# Designing a nanobody against a bacterial calcium-binding protein

Target, a bacterial calcium-binding protein: MPQLVHTPNSQLAGLFTMMEDNLRLPFETEIFGLKVTVERIDLTEGDEIVAVCKRSGKRQKVPILDLSLPSPPPEGAEWIAAYRYWRRGLQ

Starting nanobody binder, numbered sequentially along the chain: EVQLVESGGGLVQPGRSLTLSCAASGFTLRGIDSGWYRQAPGKQRELVAAITDDGIYYADSVKGRFTISRDNAKNSIYLQMNSLRPEDTALYYCAAEVEEEGKIYWGQGTQVTVSS

Predicted complex (target, then binder):
């Protein structure tokens, strides 16, 4: 039997591409009050855009919509807002 | 299976107190960075209080009014909220960073509403 290959929604893939192209990386933020560096973003097999965060040599993947943005926000953060709006429309 | 379940939210008058509880299952909270976030409508989710290996953190807006604690025997964390204000109205989430995956897990949230 052929193996099913995950293919993300085309609107999501477009949003991810725009975010990848325009979001200024890396940037710093905080998780549990501790400084982390957001190094890149990824699109998961679960159709979610995640931030790859580094703290003390360890990496963790955090849904980008769950992150607190720094003040001022990084250049390109409007694409995070666009993704949030798009995600709310699916609900 | 990792789960976090919040409880203790409700509607209270300004100046009153509430205690939120978060029971963890599928992992042991001891030694795990964990804490409470909150989100008011139209706002970004923000950290309220956390217990980490580096110590305990409180947001400036809650210092002196809120206290976070952990009970390792019950595998739970708590948020004691005193002198509640209308601006504390939010959906409160328990969160923990599970070491094996480095992933942050979130509960479903418990609503706190502070109103006259």
């Amino acid at each position: 039997m052929p193996q099913l290959v995950h293919t993300p929604n085309s609107q999501l893939a477009g949003l991810f591409t725009m975010m990848e192209d325009n979001l200024r990386l890396p940037f710093e933020t905080e998780i549990f009050g501790l400084k982390v560096t957001v190094e890149r973003i990824d699109l998961t097999e679960g159709d979610e855009i995640v931030a790859v965060c580094k703290r003390s040599g360890k990496r963790q993947k955090v849904p980008i919509l769950d992150l607190s943005l720094p003040s001022p926000p990084p250049e390109g953060a409007e694409w995070i807002a666009a993704y949030r709006y798009w995600r709310r429309g699916l609900q | 299976e990792v789960q976090l379940v919040e409880s203790g939210g409700g509607l209270v008058q300004p100046g009153r107190s509430l205690t939120l509880s978060c029971a963890a299952s599928g992992f042991t909270l001891r030694g795990i960075d964990s804490g409470w976030y909150r989100q008011a409508p139209g706002k970004q989710r923000e950290l309220v209080a956390a217990i980490t290996d580096d110590g305990i953190y409180y947001a400036d807006s809650v210092k002196g009014r809120f206290t976070i604690s952990r009970d390792n025997a019950k595998n739970s964390i708590y948020l004691q909220m005193n002198s509640l204000r209308p601006e504390d109205t939010a959906l409160y989430y328990c969160a923990a960073e599970v070491e094996e995956e480095g992933k942050i897990y979130w509960g479903q949230g418990t609503q706190v509403t502070v109103s006259s």

All structures and effects described here come from computational modelling of the interface, not from measurement.

## 1. Position 57

Computationally, the binder with tyrosine 57 changed to asparagine binds more favorably than the starting design. The start has no reliable pose, so its contacts cannot be compared. The new Asn57, in CDR2, hydrogen-bonds to the backbone of target Phe32 and rests against Gly33, where a short amide plausibly suits exposed backbone. This mutant becomes the running best.

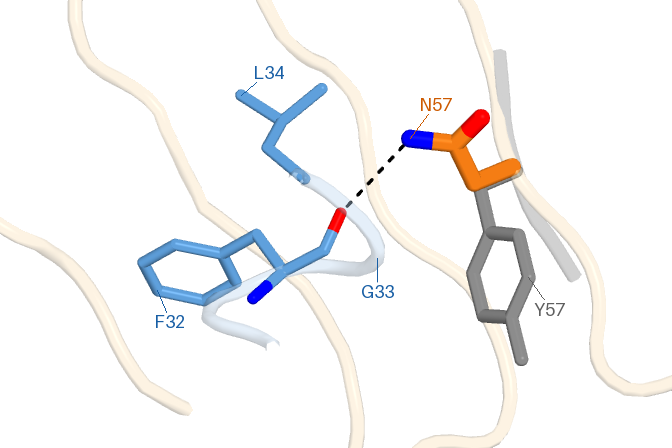
Tyrosine 57 to asparagine, with the old side chain gray, the new one orange, and target Phe32, Gly33 and Leu34 blue. These views use one predicted model apiece and draw its polar contacts as dashes; the discussion ignores those that don't recur across predictions.

## 2. Positions 34, 97, 102 and 103

Grafting serine 34 to threonine, glutamate 97 to tyrosine, glycine 102 to glutamate and lysine 103 to tyrosine onto the running best improves its predicted grip.

In CDR3, position 97 trades a salt bridge with target Arg55 for a hydrogen bond to the Arg59 backbone and packing against Gln60. Where glycine only grazed the target, Glu102 forms a salt bridge with its Arg59 and pairs backbones with its Lys61. Tyr103 replaces an unengaged lysine, hydrogen-bonding to target Glu48 and lying against Lys61 and Pro63. CDR1 position 34 still just brushes target Phe32.

Binder Asp53 and Asp54 also gain salt bridges, so credit cannot be assigned singly. All four substitutions carry forward.

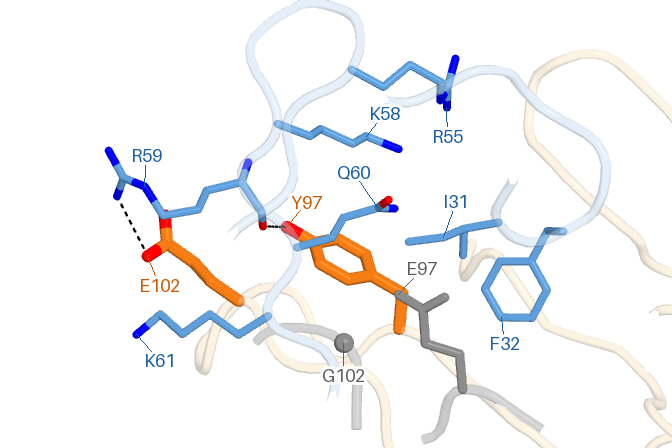
Glutamate 97 to tyrosine and glycine 102 to glutamate, near target Arg55, Arg59, Gln60 and Lys61.

## 3. Positions 35 and 52

The glycine 35 to phenylalanine, threonine 52 to valine mutant is predicted to lose much of its affinity. Previously, Gly35 in CDR1 skimmed target Phe32, and Thr52 in CDR2 leaned on target Leu34. The mutant has no dependable pose, so contacts cannot explain the loss. Neither substitution is kept.

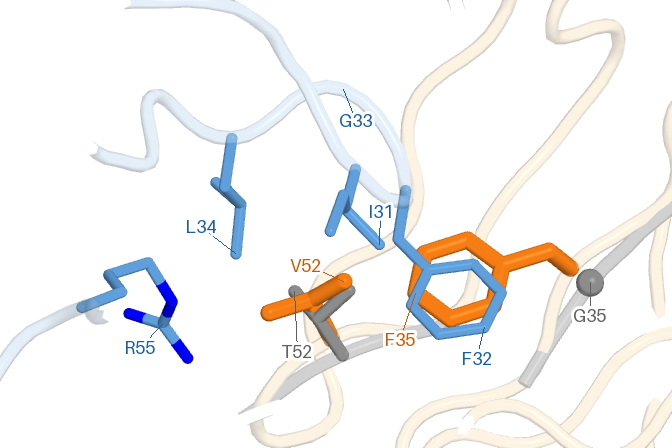
Threonine 52 to valine and glycine 35 to phenylalanine, overlaid on the earlier pose near target Phe32 and Leu34.

## 4. Positions 34, 35, 103 and 104

Computationally, the binder carrying threonine 34 to proline, glycine 35 to proline, tyrosine 103 to lysine and isoleucine 104 to valine binds far less favorably than the running best. It cannot be placed reliably and is dropped. Consecutive prolines may distort the strand beside target Phe32, while the lysine removes the ring that covered target Lys61 and Pro63.

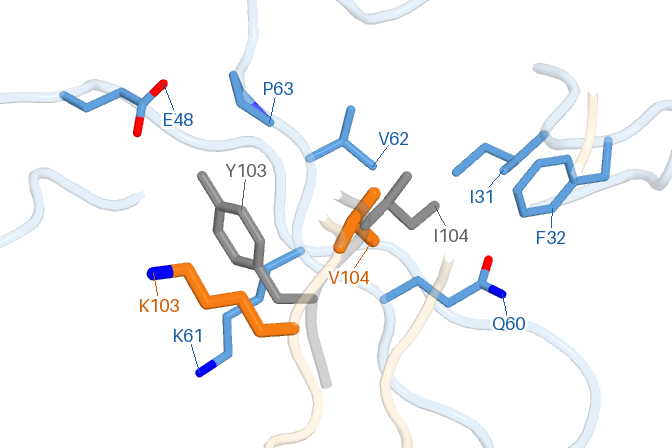
Isoleucine 104 to valine and tyrosine 103 to lysine, overlaid on the earlier pose near target Glu48, Lys61, Val62 and Pro63.

## 5. Positions 35, 52, 102 and 103

Introducing glycine 35 to threonine, threonine 52 to asparagine, glutamate 102 to valine and tyrosine 103 to asparagine greatly loosens the modelled grip. No convincing pose emerges. Removing the side chains that engaged target Arg59 and Glu48 may contribute, as may crowding at binder position 35. The running best stands.

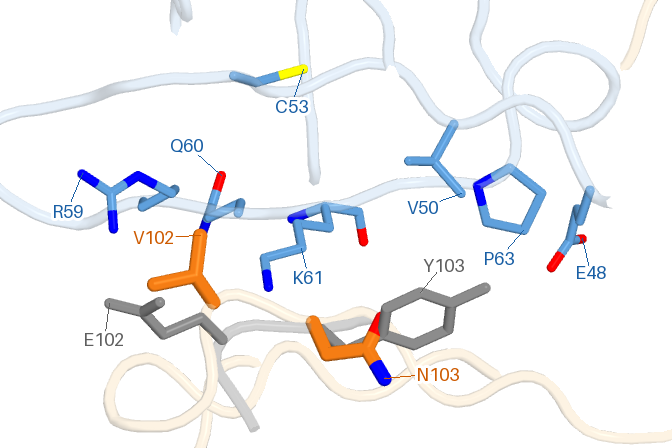
Tyrosine 103 to asparagine and glutamate 102 to valine, overlaid on the earlier pose near target Glu48, Arg59 and Lys61.

## 6. Positions 57, 101, 102 and 104

The mutant combining asparagine 57 to tyrosine, glutamate 101 to arginine, glutamate 102 to aspartate and isoleucine 104 to proline is expected to lose considerable affinity. Its placement is uncertain, and it is discarded. Binder Ile104 shared a backbone hydrogen bond with target Lys61, and proline, lacking an amide hydrogen, could disrupt that pairing. Arg101 also brings positive charge toward the same lysine.

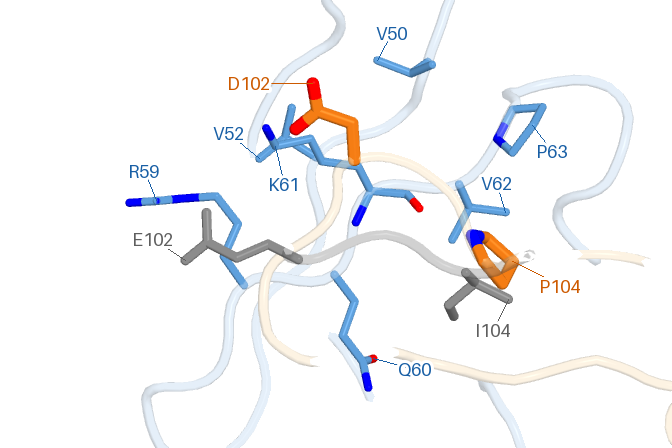
Isoleucine 104 to proline and glutamate 102 to aspartate, overlaid on the earlier pose near target Arg59, Lys61 and Val62.

## 7. Position 52

Computationally, the binder carrying threonine 52 to valine alone binds comparably to the running best. These similarly shaped side chains both sit against target Leu34, although binder Asp54 loses its salt bridge to target Arg55. The substitution is not adopted, but it points to Phe35 as the likely problem in mutant 3.

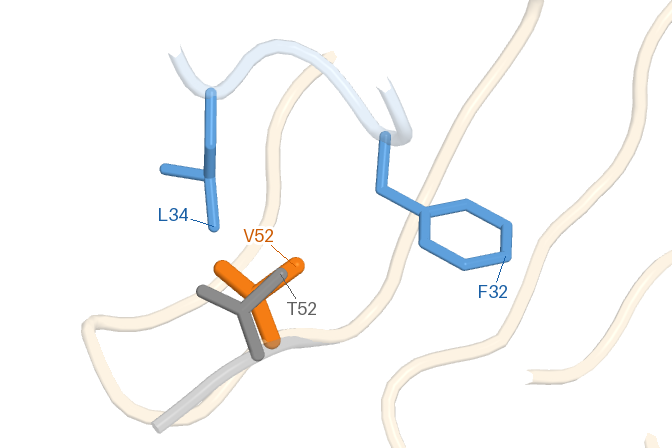
Threonine 52 to valine, near target Phe32 and Leu34.

## 8. Positions 52 and 54

Grafting threonine 52 to lysine and aspartate 54 to tryptophan onto the running best sharply loosens its predicted grip. Both positions still contact target Leu34, and Lys52 hydrogen-bonds to the target's Phe32 backbone while binder Asn57 lets go of it. However, CDR2 loses its salt bridges to target Arg55 and Lys58. A more positive loop probably suits this basic patch poorly, and the pair is dropped.

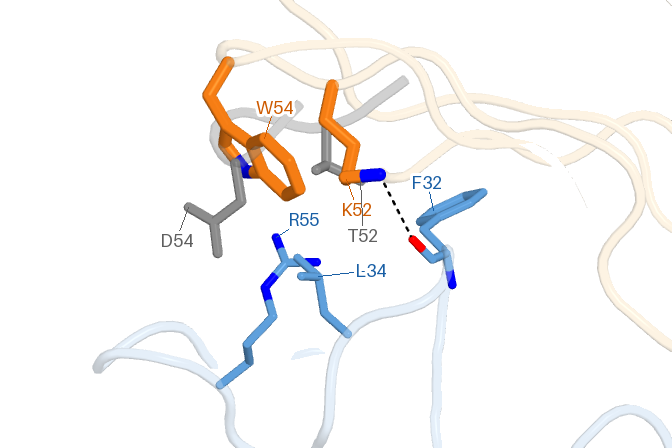
Threonine 52 to lysine and aspartate 54 to tryptophan, near target Phe32, Leu34 and Arg55.

## 9. Positions 50, 97, 103 and 104

The mutant with alanine 50 to glycine, tyrosine 97 to leucine, tyrosine 103 to valine and isoleucine 104 to leucine is predicted to lose substantial affinity. Gly50 in CDR2 hardly reaches target Phe32, which alanine pressed against. The three CDR3 substitutions give up hydrogen bonds to target Arg59, Glu48 and Lys61, respectively. The remaining hydrophobic contacts apparently cannot compensate, and nothing carries forward.

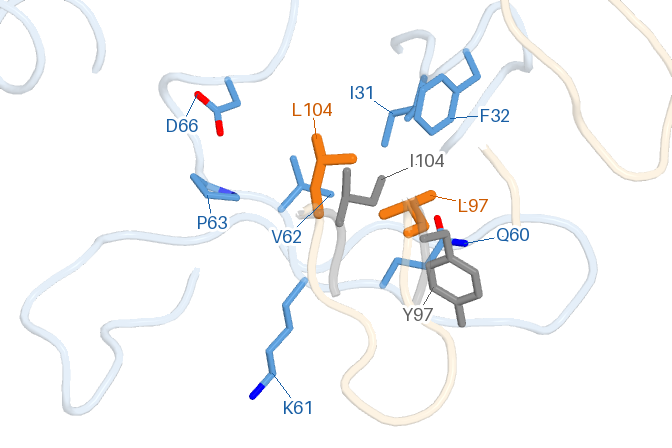
Isoleucine 104 to leucine and tyrosine 97 to leucine, near target Phe32, Gln60, Lys61 and Val62.

## 10. Positions 35, 53, 54 and 95

Computationally, the binder carrying glycine 35 to valine, aspartate 53 to tyrosine, aspartate 54 to glutamate and alanine 95 to methionine binds much less favorably than the running best. It has no trustworthy pose and is set aside. Tyr53 removes a charge that paired with target Arg55 and Lys58, while Val35 and Met95 may crowd target Phe32.

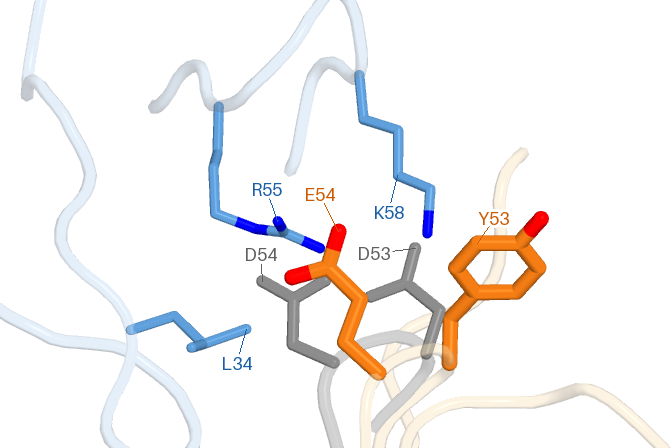
Aspartate 53 to tyrosine and aspartate 54 to glutamate, overlaid on the earlier pose near target Leu34, Arg55 and Lys58.

## 11. Position 102

Changing glutamate 102 to methionine in the running best greatly loosens its modelled grip. Methionine lies against target Lys61 but loses both the backbone hydrogen bond to it and the salt bridge with Arg59. Binder framework residues Gln44 and Arg45 also lose hydrogen bonds, suggesting that glutamate helps position the whole nanobody. Glu102 stays.

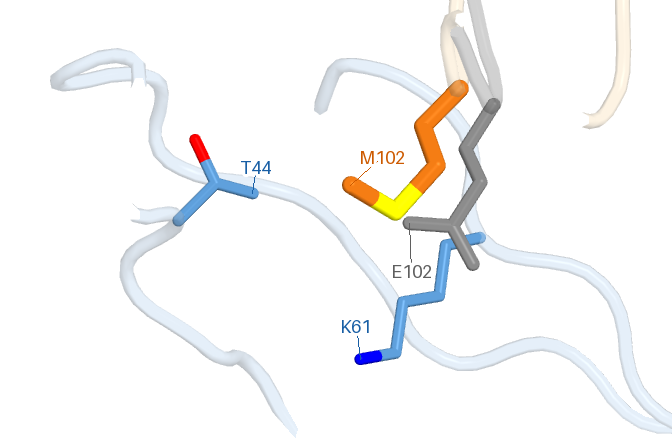
Glutamate 102 to methionine, with the old binder overlaid on the new pose near target Thr44 and Lys61.

## 12. Positions 56, 57, 97 and 102

The mutant with isoleucine 56 to leucine, asparagine 57 to arginine, tyrosine 97 to phenylalanine and glutamate 102 to glycine is expected to lose much of its affinity. Position 56 remains unengaged. Arg57 and Phe97 pack against the target but lose hydrogen bonds to its Phe32 and Arg59 backbones, and Gly102 makes only glancing contacts. Packing again seems a poor replacement for polar partners. The running best is unchanged.

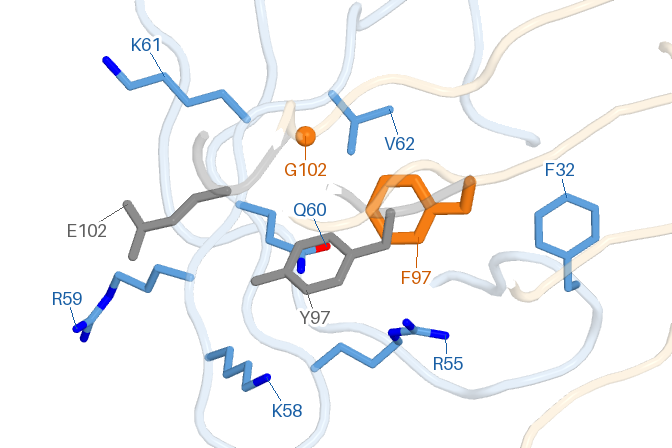
Tyrosine 97 to phenylalanine and glutamate 102 to glycine, near target Phe32, Arg55, Arg59 and Gln60.

## 13. Position 104

Computationally, the binder carrying isoleucine 104 to tryptophan binds far less favorably than the running best. Tryptophan still touches target Ile31, Phe32 and Val62, but the backbone bond to Lys61 disappears, as do the framework's polar links to target Asp66, Ser68 and Leu69. The bulky ring may push the partners out of alignment, and it is not kept.

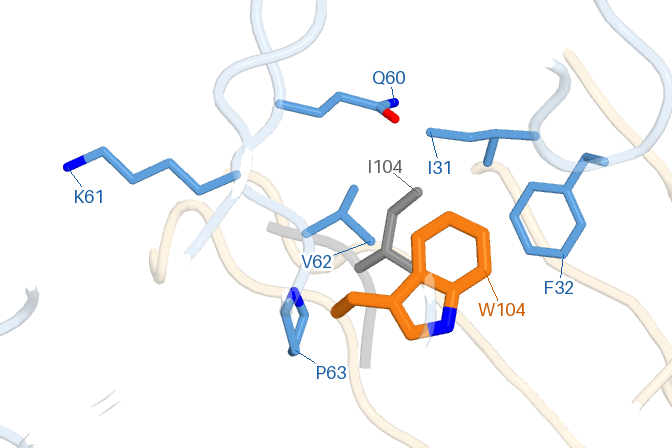
Isoleucine 104 to tryptophan, near target Ile31, Phe32, Lys61 and Val62.

## 14. Position 95

Grafting alanine 95 to tryptophan onto the running best severely loosens its predicted grip. Ala95, at the base of CDR3, fits against target Phe32, whereas the mutant finds no reliable pose. There is probably too little room for an indole ring, and alanine stays.

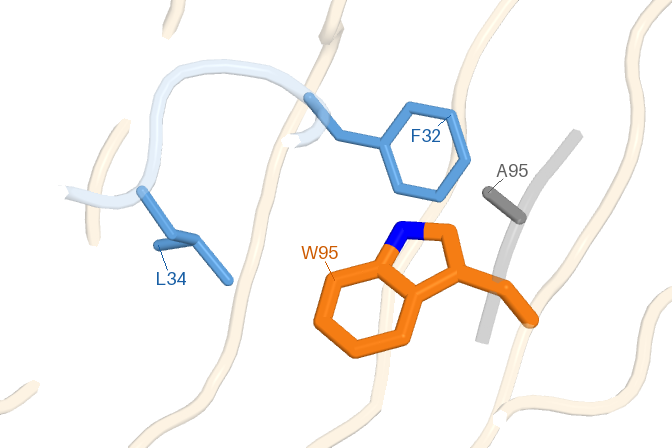
Alanine 95 to tryptophan, near target Phe32 and Leu34.

## 15. Positions 101 and 104

The glutamate 101 to aspartate, isoleucine 104 to valine mutant is predicted to gain affinity. Position 101 gives up a faint contact with target Lys61. Val104 keeps the backbone bond to that lysine and the packing against target Val62, but no longer lies against Ile31, Phe32 or Gln60. Two salt bridges to target Arg55 also vanish, so the contacts do not explain the gain. Both substitutions enter the running best.

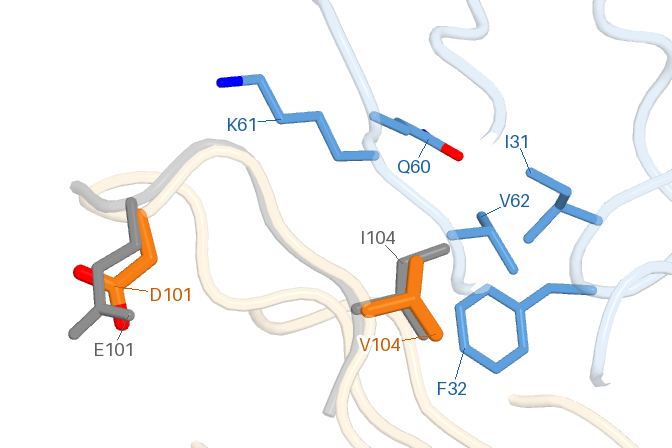
Isoleucine 104 to valine and glutamate 101 to aspartate, near target Phe32, Lys61 and Val62.

## 16. Positions 30, 32, 33 and 52

Computationally, the binder carrying arginine 30 to serine, isoleucine 32 to alanine, aspartate 33 to glutamate and threonine 52 to valine binds more favorably than the running best. In CDR1, positions 30 and 32 make no lasting contact before or after. Glu33 stays against target Phe32 and adds a salt bridge to Arg55 and a hydrogen bond to Gln60. Val52 still meets target Leu34, while binder Asp54 loses its salt bridge. Glutamate's longer reach is a plausible cause, though it is not tested alone. All four substitutions are kept.

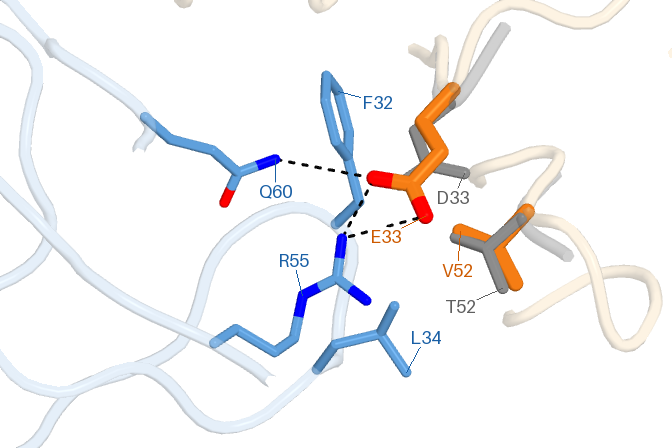
Aspartate 33 to glutamate and threonine 52 to valine, near target Phe32, Leu34, Arg55 and Gln60.

## What this target wants from a binder

Mutant 16 is the overall best, with a confidently modelled interface and far better predicted binding than the start.

Its sequence: EVQLVESGGGLVQPGRSLTLSCAASGFTLSGAETGWYRQAPGKQRELVAAIVDDGINYADSVKGRFTISRDNAKNSIYLQMNSLRPEDTALYYCAAYVEEDEYVYWGQGTQVTVSS

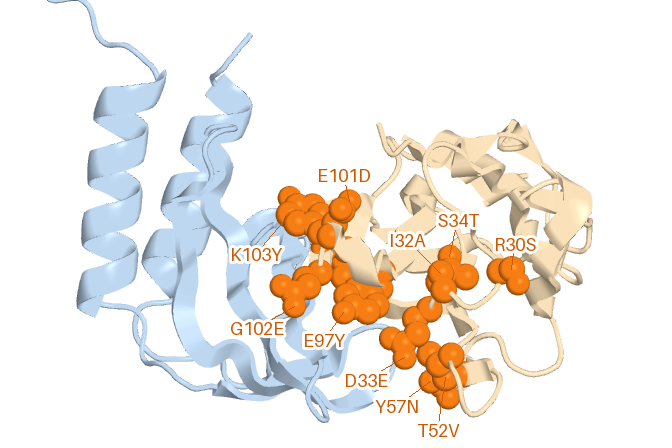
The final complex, with the target pale blue, the binder pale orange and side chains that differ from the start as orange spheres.

The predictions favor a snug seat for target Phe32, built from binder Glu33, Tyr37, Leu47, Ala50 and Ala95, with Tyr37 and Asn57 hydrogen-bonding to its backbone. Nearby, a compact threonine or valine at binder position 52 suits target Leu34.

They also favor a CDR3 that runs along the target strand from Arg59 to Pro63. Binder tyrosines 97 and 103 combine packing with hydrogen bonds, while Glu102 and the small, branched Val104 pair backbones with target Lys61. Acidic side chains at binder positions 33 and 102 suit this basic surface, although individual salt bridges come and go, and that of Glu102 is absent from the final model. Framework Gln44, Arg45 and Trp106 extend the interface over target Pro63, Asp66, Ser68 and Leu69.

The predictions disfavor tryptophan at binder position 95 or 104 and methionine at 102. Less certainly, because the evidence comes from combined substitutions, they argue against replacing Gly35, putting proline in the contacting strands or making CDR2 more positive.